The surface covered by this minibinder ran across several strands of the target and onto the neighbouring loops and helices. The target was the microcin J25-processing protein McjB C-terminal domain-containing protein from Eubacteriales. All structures and outcomes here were computed, with none measured in an experiment.

Target sequence: MELETLVRNFRKAIEDAQTNYEPGSFFRKFPTRQCGHTSDMLAQYLIDNGIGPITYVSGTYYGDDPEDSWHHAWLVLDGLVIDITGDQFRYHPAPLTFNIPVYIGPTAEFHRLFEVTPAGCSAHHGLERHWIHYHDLRSWYETILKYLV

Starting binder, 90 residues: GYYYDDDYFLDDLARMAFNALDDFVEKIRELAESGGNGAKLEVAISLAKEMVEFIGRLFEKFENNERLTREEIRRAHELIDEFQERVREL

The predicted pose of the binder on its target:
Amino acid sequence: MELETLVRNFRKAIEDAQTNYEPGSFFRKFPTRQCGHTSDMLAQYLIDNGIGPITYVSGTYYGDDPEDSWHHAWLVLDGLVIDITGDQFRYHPAPLTFNIPVYIGPTAEFHRLFEVTPAGCSAHHGLERHWIHYHDLRSWYETILKYLV
Amino acid sequence: GYYYDDDYFLDDLARMAFNALDDFVEKIRELAESGGNGAKLEVAISLAKEMVEFIGRLFEKFENNERLTREEIRRAHELIDEFQERVREL
Repeated sequence: MELETLVRNFRKAIEDAQTNYEPGSFFRKFPTRQCGHTSDMLAQYLIDNGIGPITYVSGTYYGDDPEDSWHHAWLVLDGLVIDITGDQFRYHPAPLTFNIPVYIGPTAEFHRLFEVTPAGCSAHHGLERHWIHYHDLRSWYETILKYLV
Repeated sequence: GYYYDDDYFLDDLARMAFNALDDFVEKIRELAESGGNGAKLEVAISLAKEMVEFIGRLFEKFENNERLTREEIRRAHELIDEFQERVREL
């Protein structure tokens, strides 16, 4: 199955699940504040479909106003940025405004706004059992898979 | 929060720190088998403690509904990066 189709289907599955879950849950907050968790589960999905190697990337935007600092995370595969939570910034004032629900492509000007340190880049091997949030992530991932049929 | 996704930022910091600590544990195992460099190990241990203590203070601020300053955000990344570098040198 093509990369773009897999990624778009994953995002749609999360959206289709939203109304079935309580306010404050991952599904109801998505895409807002869910960039890291979503990226982790998307990486697992891509790996399960034979796609990789996947890099997890996170960084911080430092606006002119100290109050305007934002953290964001996404995936990189073969130099392509894969970002399905960037539109959490759709209502943010310029320059951080971004309204593309599924981005697959070269590093956009949006992503260049975030300062990425070496620690913010790591090879992604899927969901790992020793992670503090592993059980929540696994549970959410299994739910998302149900909506992918 | 509102200009930070604070839950995510702190979760992501913890993830970076845990990844660095996993690398450190593997290096300790290698050093235990080969008789490695004690001076470099002491530096890495000292940085691990500083990193964990600093990130712990950020979690305390979150629990008290205090905002992280830009300086604290940069310092957290610097500590993690420096620790990772010292671990690589083992």

The first variant was D7Q+R70N, and its predicted effect was positive. On binder helix 3, the shorter N70 kept the arginine's packing against target Y62 and its hydrogen bonds to S69 and the G63 backbone. Position 7 in helix 1 made no stable contact either way, so N70 was the likelier contributor, though it was not tested alone. This became the working design.

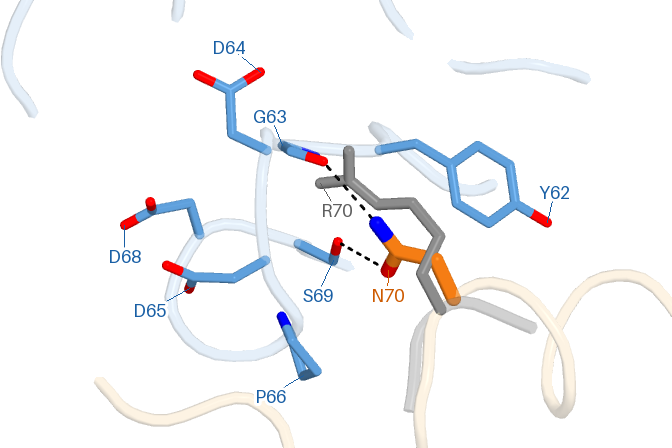
R70N beside target Y62, G63 and S69, with the old side chain gray, the new one orange and target residues blue. In every panel, a dashed line is a polar contact in that particular model; the description keeps to bonds found in a majority of the models.

With F9N in helix 1, the modelled interface improved. Both side chains lay against target H71, but the binder shifted: its D6 gained a salt bridge to target R33, and its R67 and N70 bonded to the backbone of target E67 and D65, respectively. The smaller residue may have allowed this reseating, and it was kept.

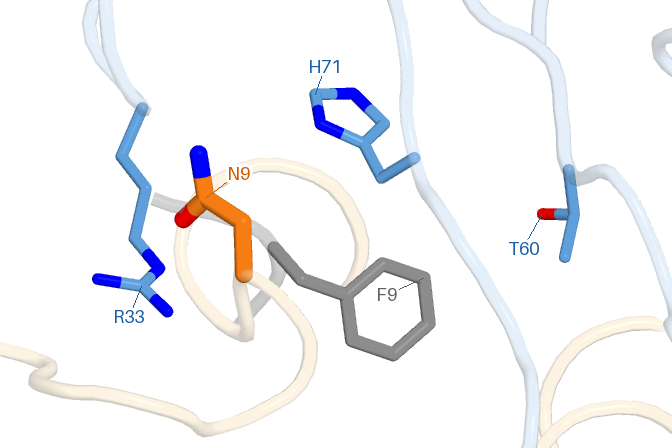
F9N with target R33, T60 and H71.

L68I+R74H came out far behind in the prediction. No reliable binding arrangement emerged. The binder's loop residue L68 had only grazed target E67, whereas R74 in helix 3 had rested on target Y62 and paired with E115. Histidine, shorter and mostly neutral, would replace that salt bridge poorly, making R74H the stronger suspect.

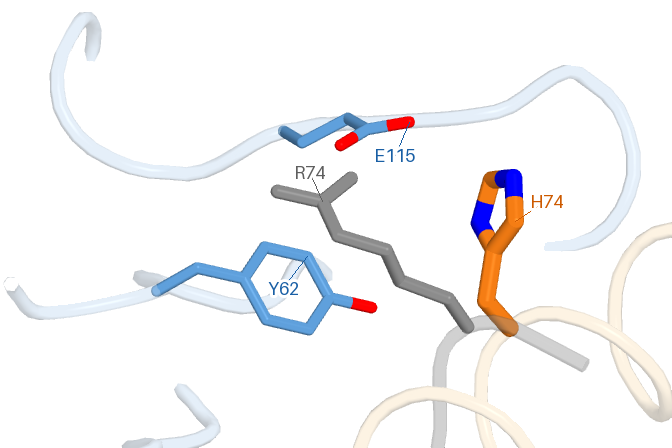
R74H with target Y62 and E115.

Y3I+Y4D+D5Q, at the start of helix 1, left predicted binding about the same. Previously loose positions became engaged: I3 met target W70 and F89, D4 met R33, and Q5 bonded to the S69 backbone. Losses elsewhere, including binder D6's salt bridge, may have offset these gains. The mutations were not kept.

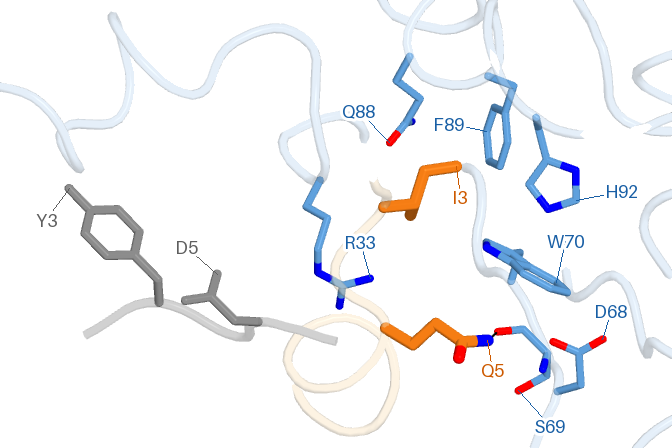
D5Q and Y3I near target S69, W70 and F89, with the old binder overlaid on the new pose.

Predicted binding was much weaker for D6M+Y8H+D12T in helix 1. M6 gave up the salt bridge to target R33, and H8 traded a hydrogen bond with target T60 for one with H71. D12 had bonded to target Y56, S58 and H71, while threonine held only H71. Thinning this polar network plausibly hurt, but the mutations' effects could not be separated.

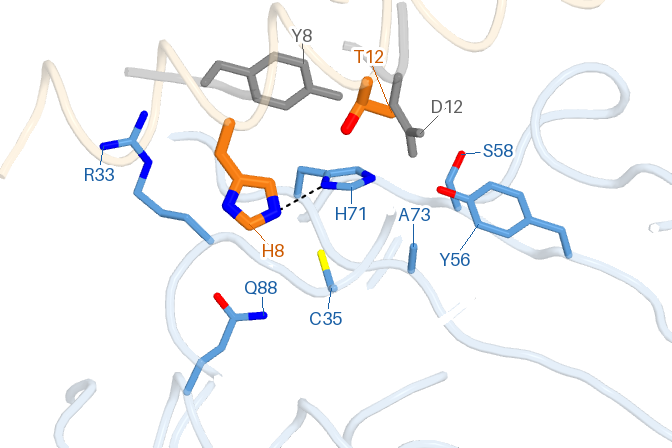
Y8H and D12T among target R33, Y56, S58 and H71.

Y8F+Q84D was predicted to diminish binding. Without its hydroxyl, binder position 8 lost the hydrogen bond to target T60, and in helix 3 the shorter D84 no longer reached target A119. Either loss could have mattered.

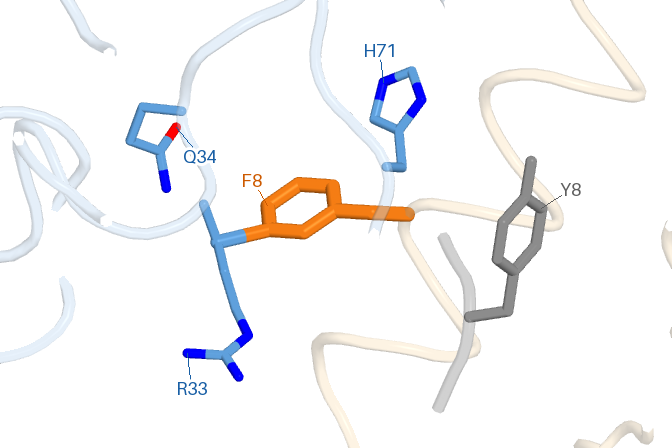
Y8F near target R33 and H71, with the old binder overlaid on the new pose.

R67H, in the binder loop before helix 3, had a negative predicted effect. Histidine still touched target E67 but lost both the salt bridge and the hydrogen bond to its backbone, suggesting that arginine's charge and reach were useful.

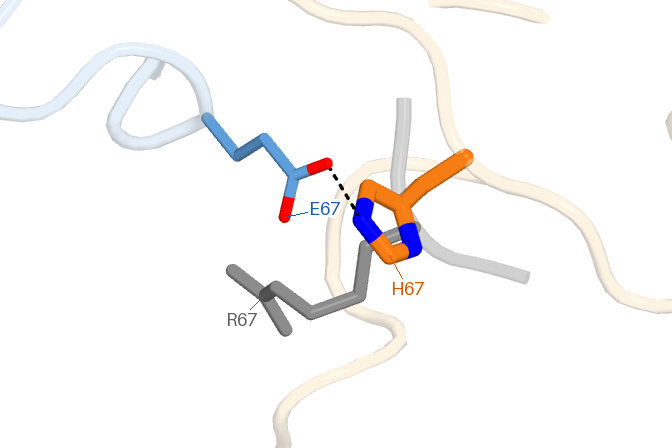
R67H facing target E67.

Under R15D+R67Y+N70Q, the modelled interface deteriorated sharply. The binder could not be placed with confidence, so only the old contacts offered clues. R15 in helix 1 had paired with target D40, R67 with target E67, and N70 had bonded along the target loop backbone at G63, D65, D68 and S69. All of these were put at risk together.

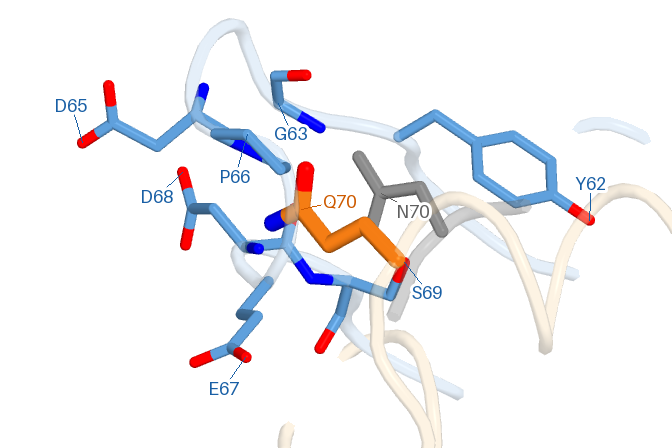
N70Q overlaid on the earlier pose, near target G63, D65, D68 and S69.

D11S+R67K+N70I fell far behind in the prediction, with no dependable pose. D11 in helix 1 had been marginal, and lysine preserved the charge at position 67. Isoleucine's side chain, however, cannot hydrogen bond to the target loop, so N70I seemed the most disruptive.

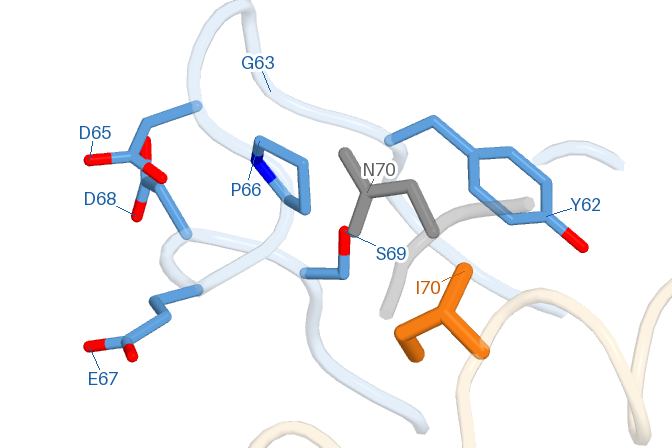
N70I with target Y62, P66 and S69.

For D11S+R15L+H77L, the predicted effect was strongly negative. Again the placement was uncertain. Leucine could reproduce neither R15's salt bridge to target D40 nor the hydrogen bond from H77, in helix 3, to target T60, and either could have contributed.

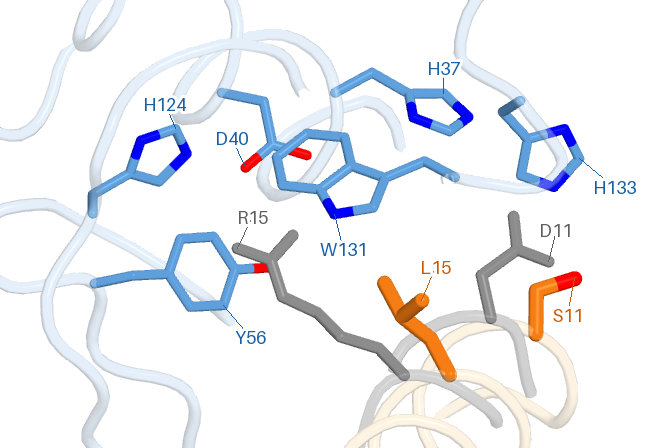
R15L and D11S overlaid on the earlier pose, near target H37, D40, Y56 and H133.

D5W+D12S+R15L gave much weaker predicted binding, and no trustworthy complex. It put bulk at a position that had brushed target K29 and R33, shortened the side chain bonding to the target strands, and removed the charge facing target D40. Every variant lacking R15 fared badly, although each carried other mutations too.

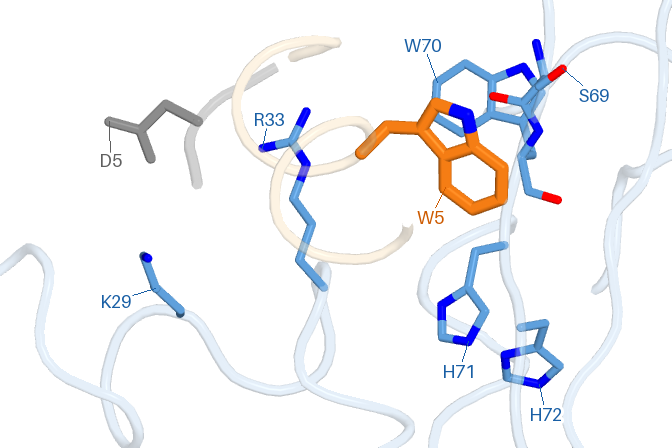
D5W overlaid on the earlier pose, near target K29, R33 and W70.

R67D alone was predicted to diminish binding greatly. Aspartate lost contact with target E67, probably through repulsion between like charges. The binder moved, with its F59 and F62 meeting target I132 while its N70 let go of target Y62 and G63. Together with the milder histidine result, this argued for a positive charge here.

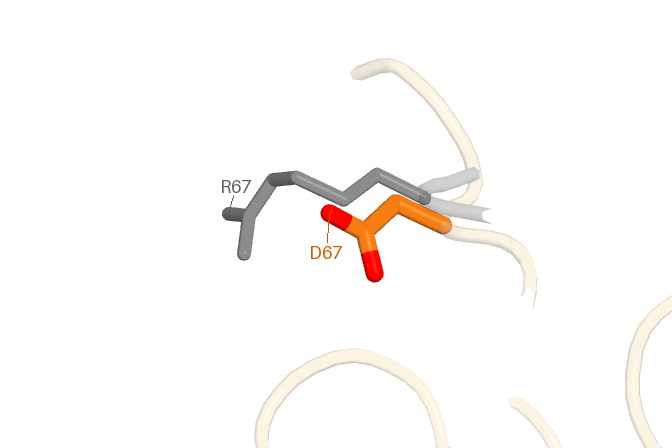
R67D with the old binder overlaid on the new pose and no target residue close enough to draw.

The modelled interface deteriorated badly with D22H+N70T+R88Q. T70 stayed against target Y62 and P66, but of the hydrogen bonds only the main-chain one to P66 survived. H22 in helix 1 settled against target H130, and position 88 in helix 3 remained out of contact. The lost asparagine bonds were the most plausible cause.

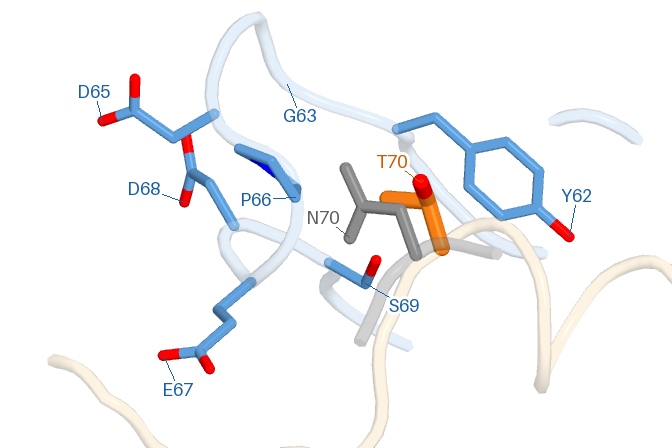
N70T beside target Y62, G63, P66 and S69.

V52I in helix 2 made no appreciable difference to the prediction. Neither side chain had a lasting contact with the target, and the working design kept valine.

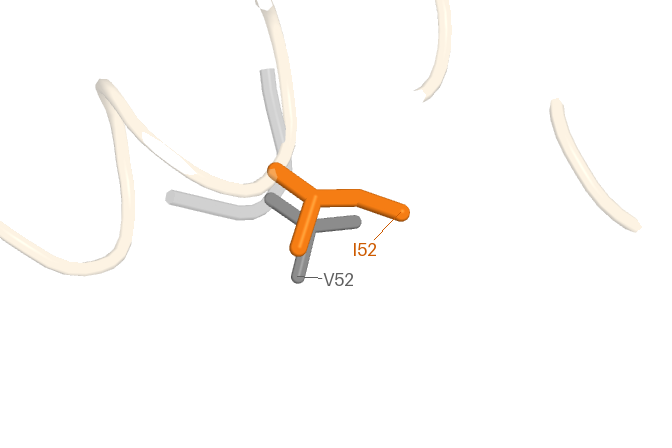
V52I, with no target residue near enough to show.

D5R+D11E+D12N was predicted to boost binding. R5 turned a glancing position into a salt bridge with target D68 and lay against S69 and W70. N12 retained the hydrogen bonds to target S58 and H71 while losing Y56, and E11 made no stable contact. The new charge pair was a plausible source of the gain, and position 12 apparently did not require an acid. All three mutations were carried forward.

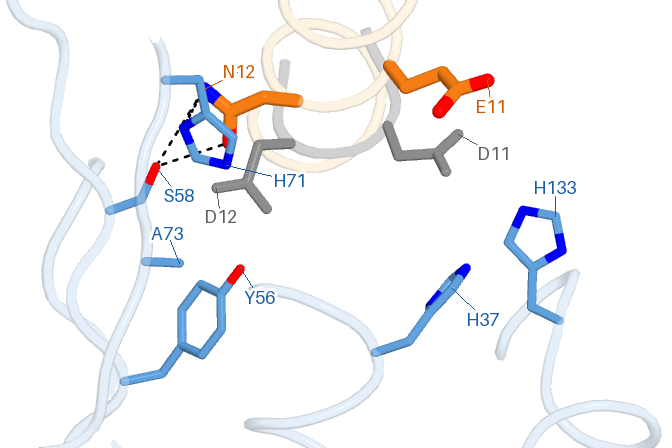
D12N and D11E near target Y56, S58, H71 and H133.

Y4E+Y8D+M16L, all in helix 1, came out ahead in the prediction and was adopted. E4 and D8 stayed against target R33, where negative charge may have been favourable, although no salt bridge appeared. D8 hydrogen bonded to target H71 in place of the tyrosine's bond to the C35 backbone. L16 covered target G120 as well as A119. No single mutation could be credited.

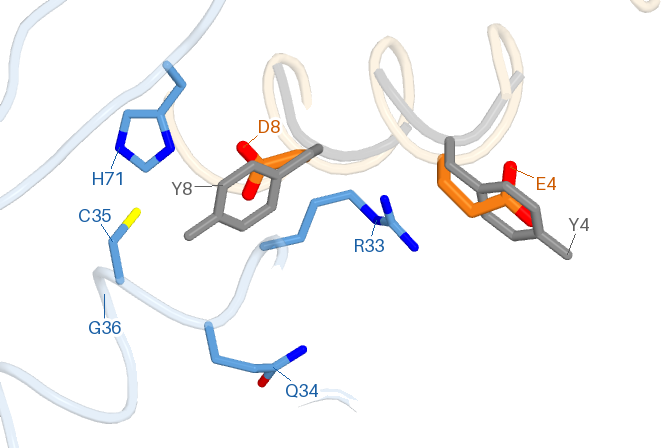
Y8D and Y4E with target R33, C35 and H71.

That variant was the best overall, with far stronger predicted binding than the start and a confidently modelled interface. It carried Y4E+D5R+D7Q+Y8D+F9N+D11E+D12N+M16L+R70N.

Final sequence: GYYERDQDNLENLARLAFNALDDFVEKIRELAESGGNGAKLEVAISLAKEMVEFIGRLFEKFENNERLTNEEIRRAHELIDEFQERVREL

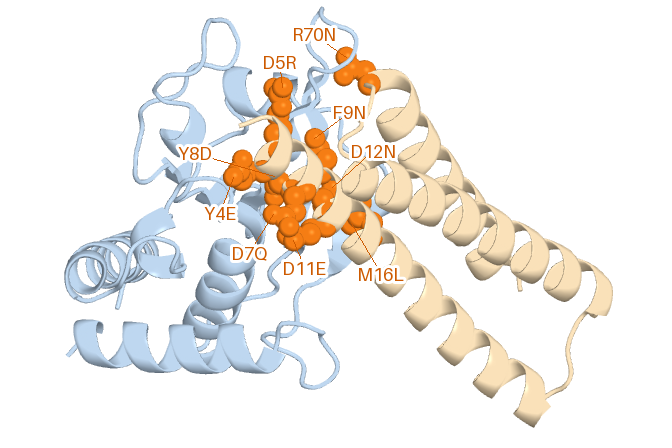
The final complex, with the target pale blue, the binder pale orange and side chains that differ from the start as orange spheres.

The predictions favoured a binder that gripped the target loop from G63 to S69, using asparagine at binder position 70 to bond with its backbone and arginine at 67 to face E67. Further arginines at binder positions 5, 15 and 74 matched target D68, D40 and E115, though that evidence came from combined mutations. Around target H71, the preference was for compact hydrogen-bonding residues, namely binder D8, N9 and N12. Nonpolar contact came from binder L16 on target A119 and G120, and from binder I73 on target Y62.

The clearest thing to avoid was an acid at binder position 67, with histidine there a lesser liability, and phenylalanine at 9 did worse than asparagine. The predictions also disfavoured every combination that put glutamine, isoleucine or threonine at 70, put serine or threonine at 12, or removed R15 or R74.